Student: A glutamate sits on a strand of Spore-associated protein A, from Actinomycetes, in a site mixing charged and aromatic side chains. That protein is our target, and the binder is a 79-residue minibinder.

Target sequence: MRTITKTFFAAGVLACGLASALPAQATTAAVDPAGVCGSGFRVIDSHPFKSGSTALGTIYLSYNSSTGKNCVVTVNKTPYTRWMRATLSVQGGATKTDAGEFKSYAGPVILSATNTCVKWGGAWDESPYVWTSGWSHCG

Starting binder: QLLFDLEFDSPPVRKGNRETPEAFVQRVQNYARYIESGAGDPDSPEVKVYLARLQRAIRRYEAKGIELPPEVRRILFGQ

Co-folded model of the target and the binder:
């Protein structure tokens, strides 16, 4: 009477474990763009690059409210090495850029911009996947 | 799929996620093997795009003053 239920439930557990391992291991590149910037950063904006529905890369802007620092990281969403760029400018101040061939991400590029607008941007590969913001985040 | 396999054969970029010149040389050599074996069609759009990326990458390395083995240019430009 009770033997049937034990047998069926044991078989189901094995299938779940295999499915979970493959996707997480193959593609996470689990880049935490705020974590790349350092302790106390939180993502406050982003710009995705896509081809159709396929994610290619994303530019992230992160901010640390304790220090007034802004940080740009461009994350590669593909398994391919690509030329990529992360750029941050402070209005009336410096510009920093990190560009090169990357498998995972470009950056971080970090500048202080308390009470000052920033312009942020980057690239994945080349045109049309090049983007720069207007002056923004002026608090 | 086949170009995906070429990318996986590249040496891992350990620190900073930035490709080293040595890893780039390996990536070019992998490309050459892919074409020489007959697995890749040099006239296909995917292979042409991949080659164009390698040609842009070598120019950027050279602009930074990095010297690469002459074989790399020969593979990428047919010289």
């Amino acid at each position: 009477m009770r033997t049937i239920t034990k047998t069926f439930f044991a078989a189901g557990v094995l299938a779940c474990g295999l499915a979970s391992a493959l996707p997480a291991q193959a593609t996470t590149a689990a880049v935490d763009p705020a974590g790349v910037c350092g302790s106390g950063f939180r993502v406050i904006d982003s710009h995705p690059f896509k081809s159709g529905s396929t994610a290619l890369g994303t530019i992230y802007l992160s901010y640390n409210s304790s220090t007034g620092k802004n940080c740009v990281v461009t994350v590669n969403k593909t398994p391919y090495t690509r030329w990529m760029r992360a750029t941050l400018s402070v209005q009336g101040g410096a510009t920093k850029t990190d560009a090169g061939e990357f498998k995972s991400y470009a950056g971080p590029v970090i500048l202080s911009a308390t009470n000052t607008c920033v312009k942020w941007g980057g690239a994945w590969d080349e045109s049309p996947y090049v983007w720069t913001s207007g002056w923004s985040h002026c608090g | 799929q086949l170009l995906f396999d070429l990318e996986f054969d590249s040496p891992p970029v350990r620190k900073g996620n930035r490709e080293t010149p040595e890893a780039f040389v390996q990536r070019v050599q992998n490309y050459a093997r892919y074409i020489e074996s007959g697995a890749g069609d040099p006239d296909s759009p995917e292979v042409k795009v991949y080659l164009a990326r390698l040609q842009r990458a070598i120019r950027r390395y050279e602009a930074k003053g990095i010297e690469l083995p002459p074989e790399v240019r020969r593979i990428l430009f047919g010289q």

Tutor: That glutamate is the target's E101. All structures and binding outcomes here are computed, not measured. Every mutation is in the binder, and each trial builds on the best design so far.

Student: The first trial changes E to H at position 19 and A to G at position 57. Loop residue E19 makes a backbone hydrogen bond with target E101, despite their like charges, and A57 on helix 2 rests against E101. Tighter or looser?

Tutor: Much looser, by prediction, with no reliable bound arrangement. Glycine may weaken the helix, but either mutation could be responsible.

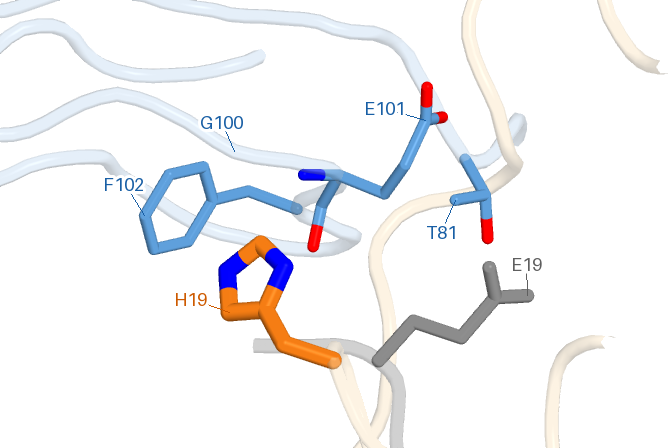
E to H at position 19, overlaid on the earlier pose near target E101, with the old side chain gray, the new orange and target residues blue. The close-ups each come from a single predicted structure, whose polar contacts are dashed; the discussion ignores those that don't recur across predictions.

Student: Imagine R to G at position 18 with R to Y at position 60. Loop residue R18 pairs with target D98, hydrogen-bonds to A99's backbone and lies against F102. R60, on helix 2, meets target W83 and pairs with E101. How would affinity compare?

Tutor: Predicted affinity is far lower, and the placement is uncertain. Losing two salt bridges to an acidic surface is a plausible cause.

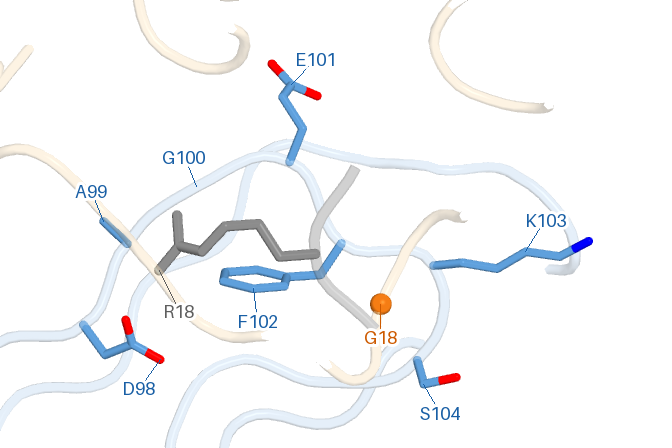
R to G at position 18, beside target D98, A99 and F102.

Student: Is R to T at position 18 with R to H at position 27 a gain or a loss? Besides R18's contacts, this involves R27 on helix 1, which touches target T81 and pairs with E101.

Tutor: Seemingly a large loss, with no dependable predicted complex. Both replacements are shorter and mostly uncharged, so they probably cannot sustain those salt bridges.

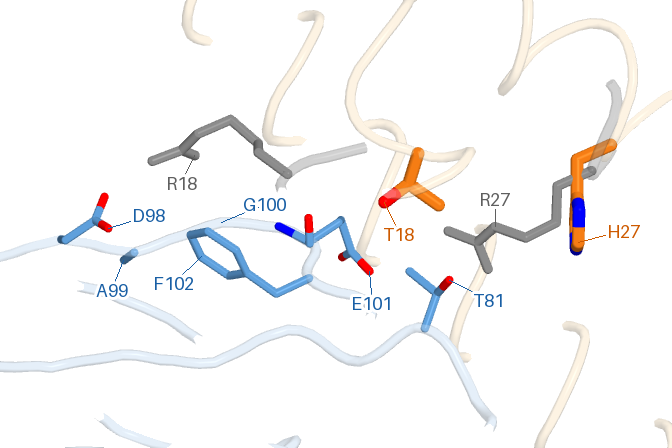
R to T at position 18 and R to H at position 27, overlaid near target T81, D98 and E101.

Student: Would N to Y at position 17 with R to Q at position 60 be preferred? Loop residue N17 bonds to target K103 through their backbones and touches S104, while R60 meets W83 and E101.

Tutor: No, the starting design is predicted to bind far better, and the variant's position is unresolved. Tyrosine might crowd the loop, or glutamine's lack of charge might matter.

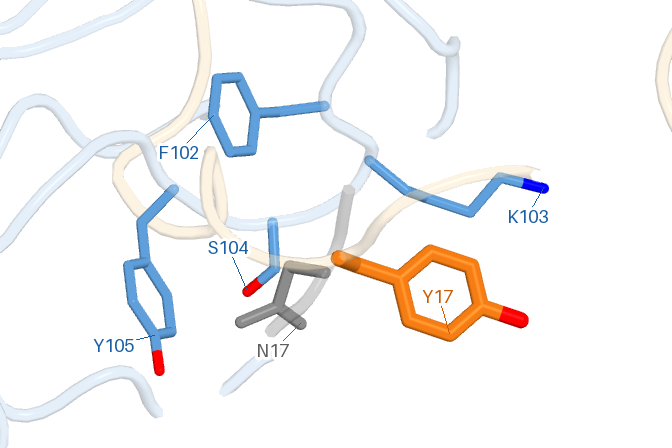
N to Y at position 17, overlaid near target K103 and S104.

Student: Does R to W at position 53 reduce binding? On helix 2, R53 pairs with target D125 but presses against the positive R82.

Tutor: No, it increases predicted binding, and this becomes the best design so far. W53 lies against target Y80 and R82, probably replacing repulsion with favorable aromatic contact. The binder shifts: its L3 reaches Y80, its R60 pairs with D125, and its R56 nears R82.

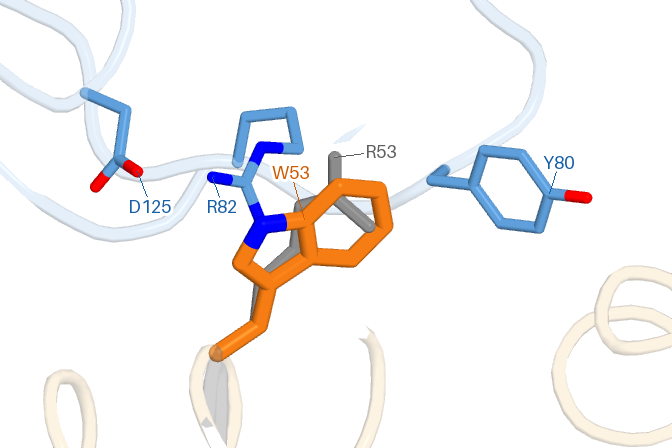
R to W at position 53, with the old binder overlaid, near target Y80, R82 and D125.

Student: What does Y to F at position 50 do to affinity? This helix 2 tyrosine only grazes target Y80.

Tutor: It sharply lowers predicted affinity, leaving no credible docking. Only a hydroxyl is removed, so that group seems important, though this faint contact doesn't explain why.

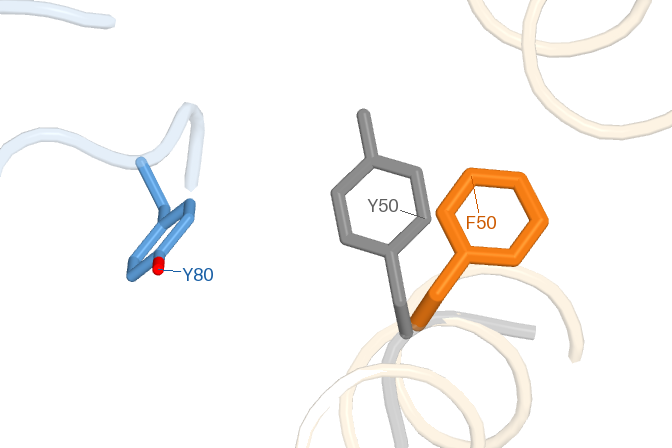
Y to F at position 50, overlaid beside target Y80.

Student: Take R to F at position 27 and Y to W at position 61. R27 touches target T81, and Y61 on helix 2 touches E101. Tighter or looser?

Tutor: Far looser in the prediction, without a settled placement. These bulky rings may fit poorly against polar partners, though their effects can't be separated.

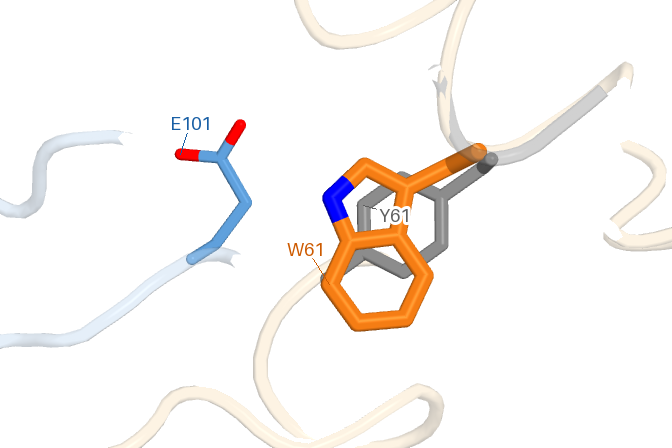
Y to W at position 61, overlaid beside target E101.

Student: Suppose the only difference is R to L at position 56. This helix 2 arginine sits near target R82 and forms salt bridges with D125 and E126. How would affinity compare?

Tutor: Expected affinity is much lower, and no clear complex emerges. Leucine cannot pair with either acid, which likely outweighs any relief from R82's repulsion.

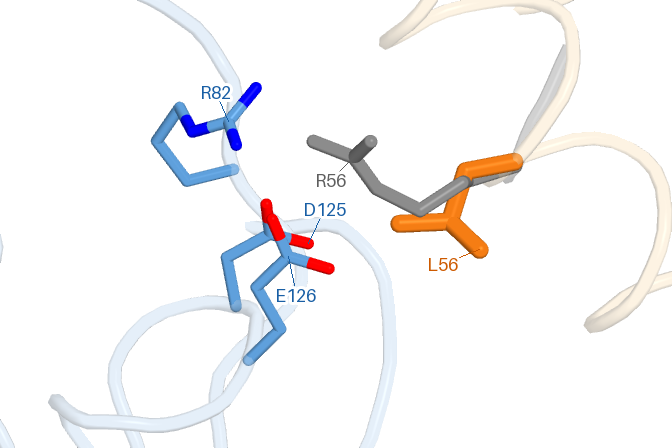
R to L at position 56, overlaid near target R82, D125 and E126.

Student: Gain or loss for E to D at position 19 with A to S at position 57? E19 touches target T81 and E101, bonding to the latter's backbone, and A57 also touches E101.

Tutor: A heavy predicted loss, with the binding arrangement in doubt. Aspartate's shorter reach or serine's weaker helix preference could contribute, even though both mutations look conservative.

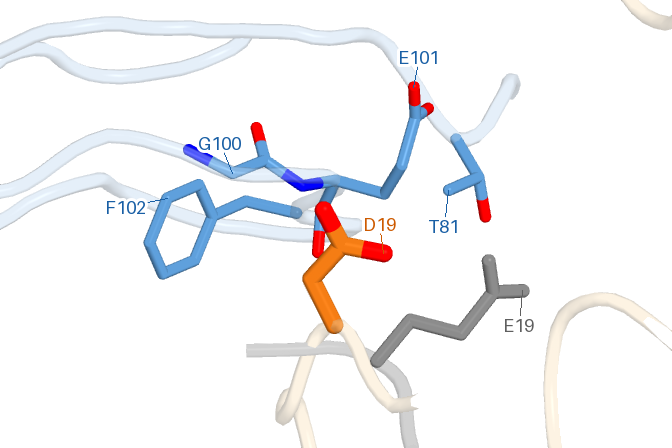
E to D at position 19, overlaid near target T81 and E101.

Student: Would R to W at position 60 be preferred? R60 now rests on target W83 and holds D125 by a salt bridge and a hydrogen bond to its backbone.

Tutor: No, the best design so far is predicted to bind much better, and the variant cannot be placed reliably. This mutation stands alone, suggesting that position 60 needs arginine's charge and hydrogen bonding.

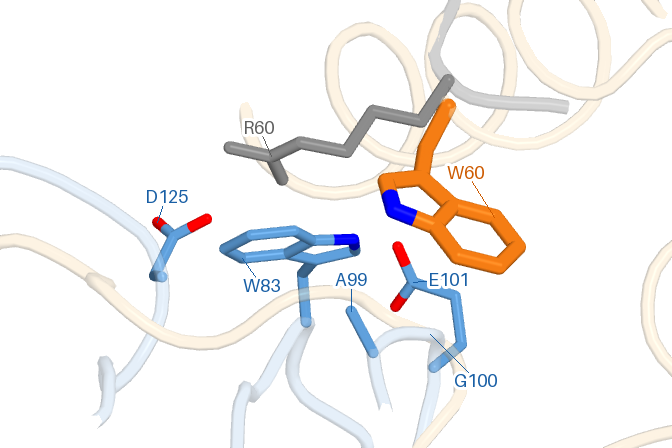
R to W at position 60, overlaid near target W83 and D125.

Student: Does L to V at position 3 with N to Y at position 17 reduce binding? Loop residue L3 touches target Y80, while N17 now just brushes E101 and F102.

Tutor: Yes, greatly, according to a prediction with no trustworthy placement. Both variants carrying Y17 fare badly, but each includes another mutation, so tyrosine is only a suspect.

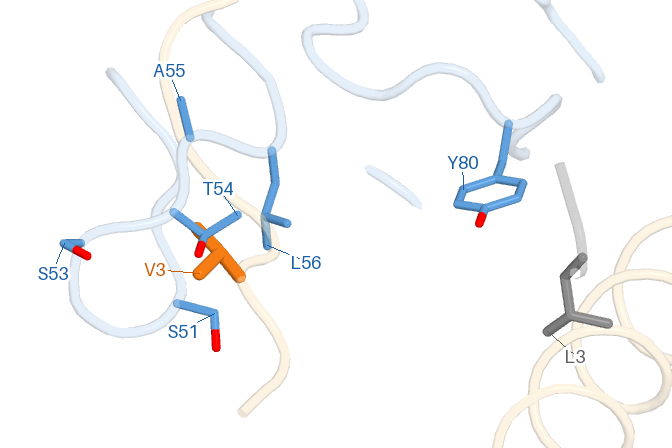
L to V at position 3, overlaid near target Y80.

Student: What does G to K at position 16 do? This loop glycine lightly contacts target F102, S104 and Y105.

Tutor: It lowers computed affinity steeply, and the complex becomes uncertain. The loop may need glycine's small size or backbone freedom.

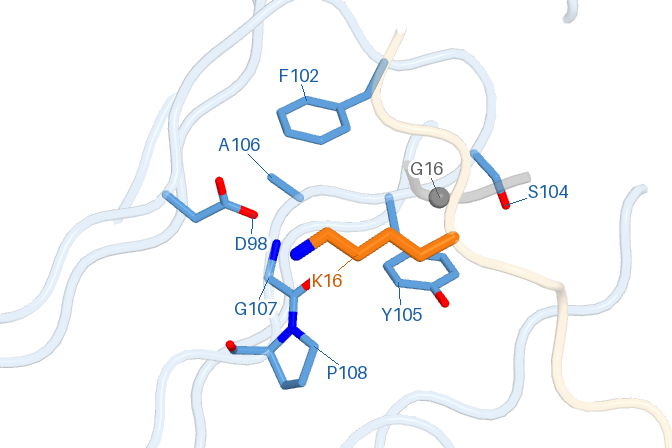
G to K at position 16, overlaid near target F102, S104 and Y105.

Student: Now F to Q at position 8 and A to D at position 57. Loop residue F8 has no lasting target contact, and A57 touches target E101. Tighter or looser?

Tutor: Tighter, by prediction, so both join W53 in the best design so far. Q8 stays uninvolved, while D57 pairs with target R82 despite lying near E101. The binder moves: its K64 pairs with E101, its R27 and R60 approach R82, and its E7 loses a hydrogen bond to T81. The new salt bridges may explain the gain, but neither mutation is tested alone.

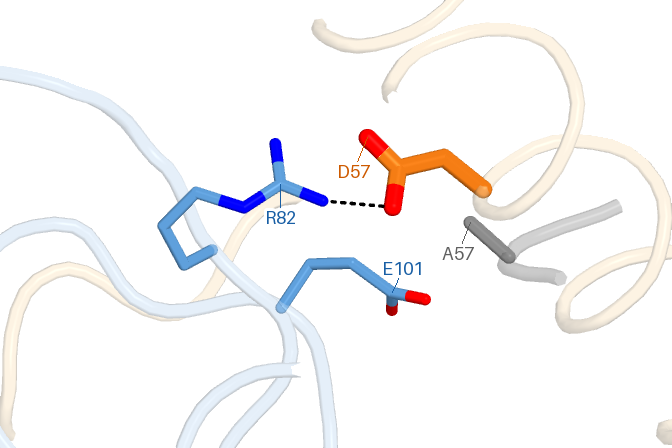
A to D at position 57, near target R82 and E101.

Student: Picture A to W at position 39 with R to Y at position 60. Loop residue A39 makes no consistent contact, while R60 holds target W83 and D125, near R82. How would affinity compare?

Tutor: Far lower is the prediction, with no convincing fit. Losing R60 probably matters, as with tryptophan there, although W39 could contribute.

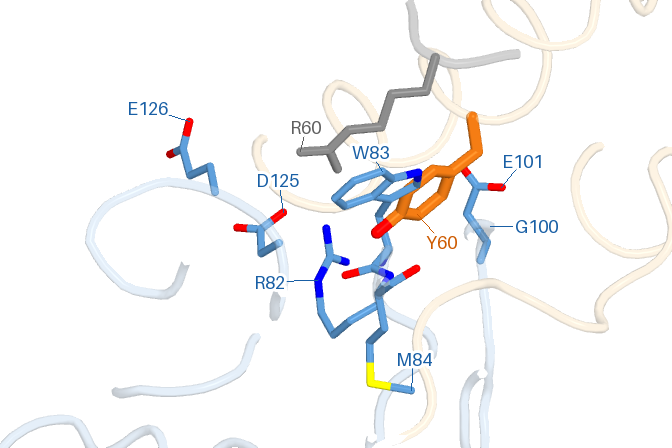
R to Y at position 60, overlaid near target R82, W83 and D125.

Student: Is R to W at position 18 with V to F at position 47 a gain or a loss? R18 still engages target D98, A99 and F102, and V47 on helix 2 has no regular target partner.

Tutor: Seemingly a large loss, with no secure predicted placement. All three replacements of R18 remove its charge and fare badly, though always alongside another mutation.

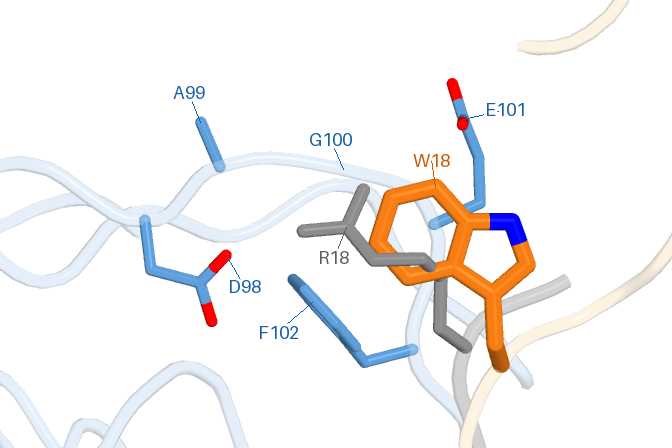
R to W at position 18, near target D98, A99 and F102.

Student: Would D to P at position 9 with K to N at position 15 be preferred? Both sit in a loop, where D9 has no stable target contact and K15 skims target Y105 and G107.

Tutor: Yes, it is predicted to bind better, and both carry forward. The binder repositions, yet P9 gains no lasting contact and N15 only skims target F102 and Y105. The contacts don't explain the gain; perhaps the loop's shape changes favorably.

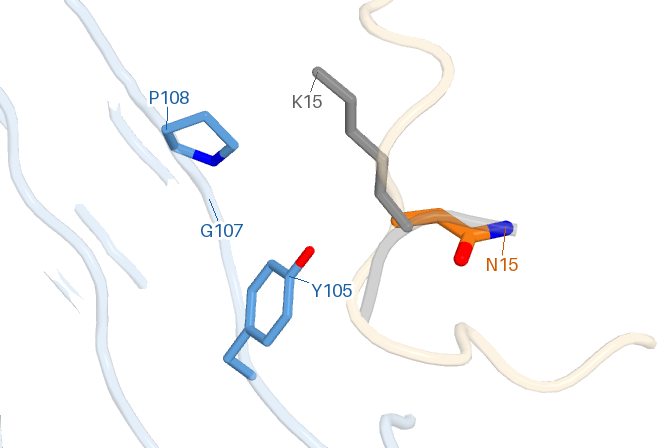
K to N at position 15, near target Y105 and G107.

Student: Does Y to R at position 50 with R to Q at position 56 reduce binding? Y50 now nestles against target L22, P23 and Y80, hydrogen-bonding to Q25 and P23's backbone. R56, near R82, pairs with D125 and E126.

Tutor: Yes, predicted binding falls sharply, and no firm arrangement remains. Both positions already appear sensitive individually, and this variant gives up both the ring and the charge pairing with those acids.

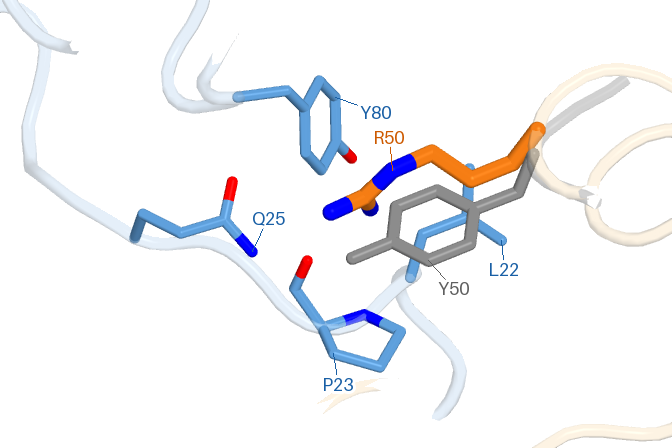
Y to R at position 50, overlaid near target L22, P23, Q25 and Y80.

Student: What do G to E at position 16 and R to Q at position 27 do? G16 now forms backbone hydrogen bonds with target S104 and Y105. R27 touches target Q25 and T81, near R82.

Tutor: They lower predicted affinity greatly. In the shifted complex, E16 merely grazes target K103, and Q27 grazes T81. Binder N17 gains hydrogen bonds to the S104 and Y105 backbones but stops resting on K103, and R60 loses its bond to D125's backbone. This fits a need for glycine at 16, though Q27 may share responsibility.

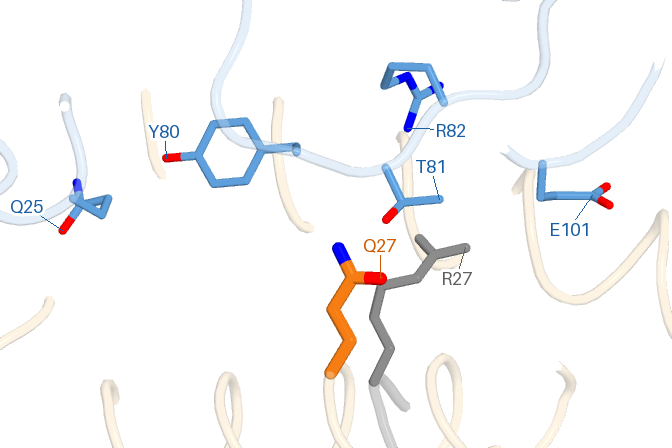
R to Q at position 27, near target Q25, T81 and R82.

Student: Consider R to V at position 14 and Y to K at position 34. Loop residue R14 has no persistent target contact, while Y34 on helix 1 covers target A21, L22 and P23. Tighter or looser?

Tutor: Looser in the prediction, though less drastically. Neither new residue keeps a target contact. As the binder shifts, its G16 bonds to target K103's backbone, its R27 leaves T81, and its D57 moves from near E101 toward D125. Losing tyrosine's nonpolar contact is a likely cause, but it isn't isolated.

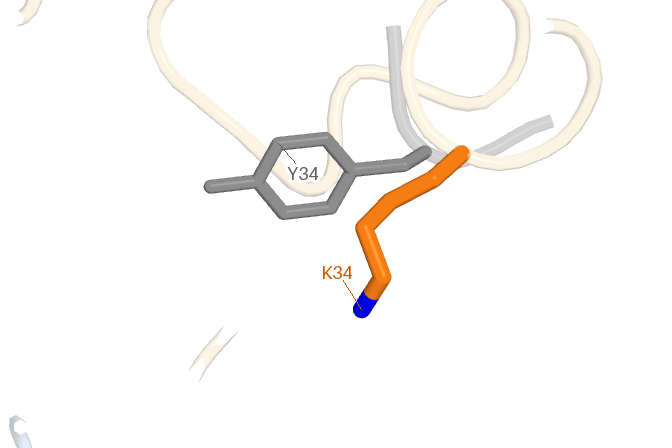
Y to K at position 34, with the old binder overlaid on the new pose.

Student: Which design is best overall?

Tutor: The one carrying Q8, P9, N15, W53 and D57. It is predicted to bind far better than the start, with a confidently modelled interface.

Final binder: QLLFDLEQPSPPVRNGNRETPEAFVQRVQNYARYIESGAGDPDSPEVKVYLAWLQRDIRRYEAKGIELPPEVRRILFGQ

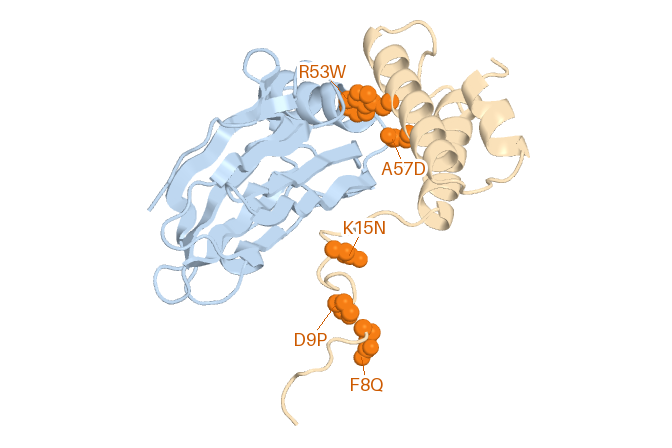
The final complex, with the target pale blue, the binder pale orange and the changed side chains as orange spheres.

Student: What does this target want from a binder?

Tutor: The predictions favor tryptophan at binder position 53, against target Y80, R82 and W124, and tyrosines at 34 and 50, over the patch around target L22 and P23. They favor arginines at 56 and 60 for the target's D125 and E126, and probably at 18 for D98. Binder D57 and K64 complement target R82 and E101, while binder loop positions 16, 17 and 19 pair with the target's backbone.

The clearest things to avoid are replacing the binder's G16, removing Y50's hydroxyl, and trading R56 or R60 for hydrophobic residues. An aromatic replacement is favored where arginine faces another positive charge, as at 53, but not where it anchors the acidic loop, as at 60.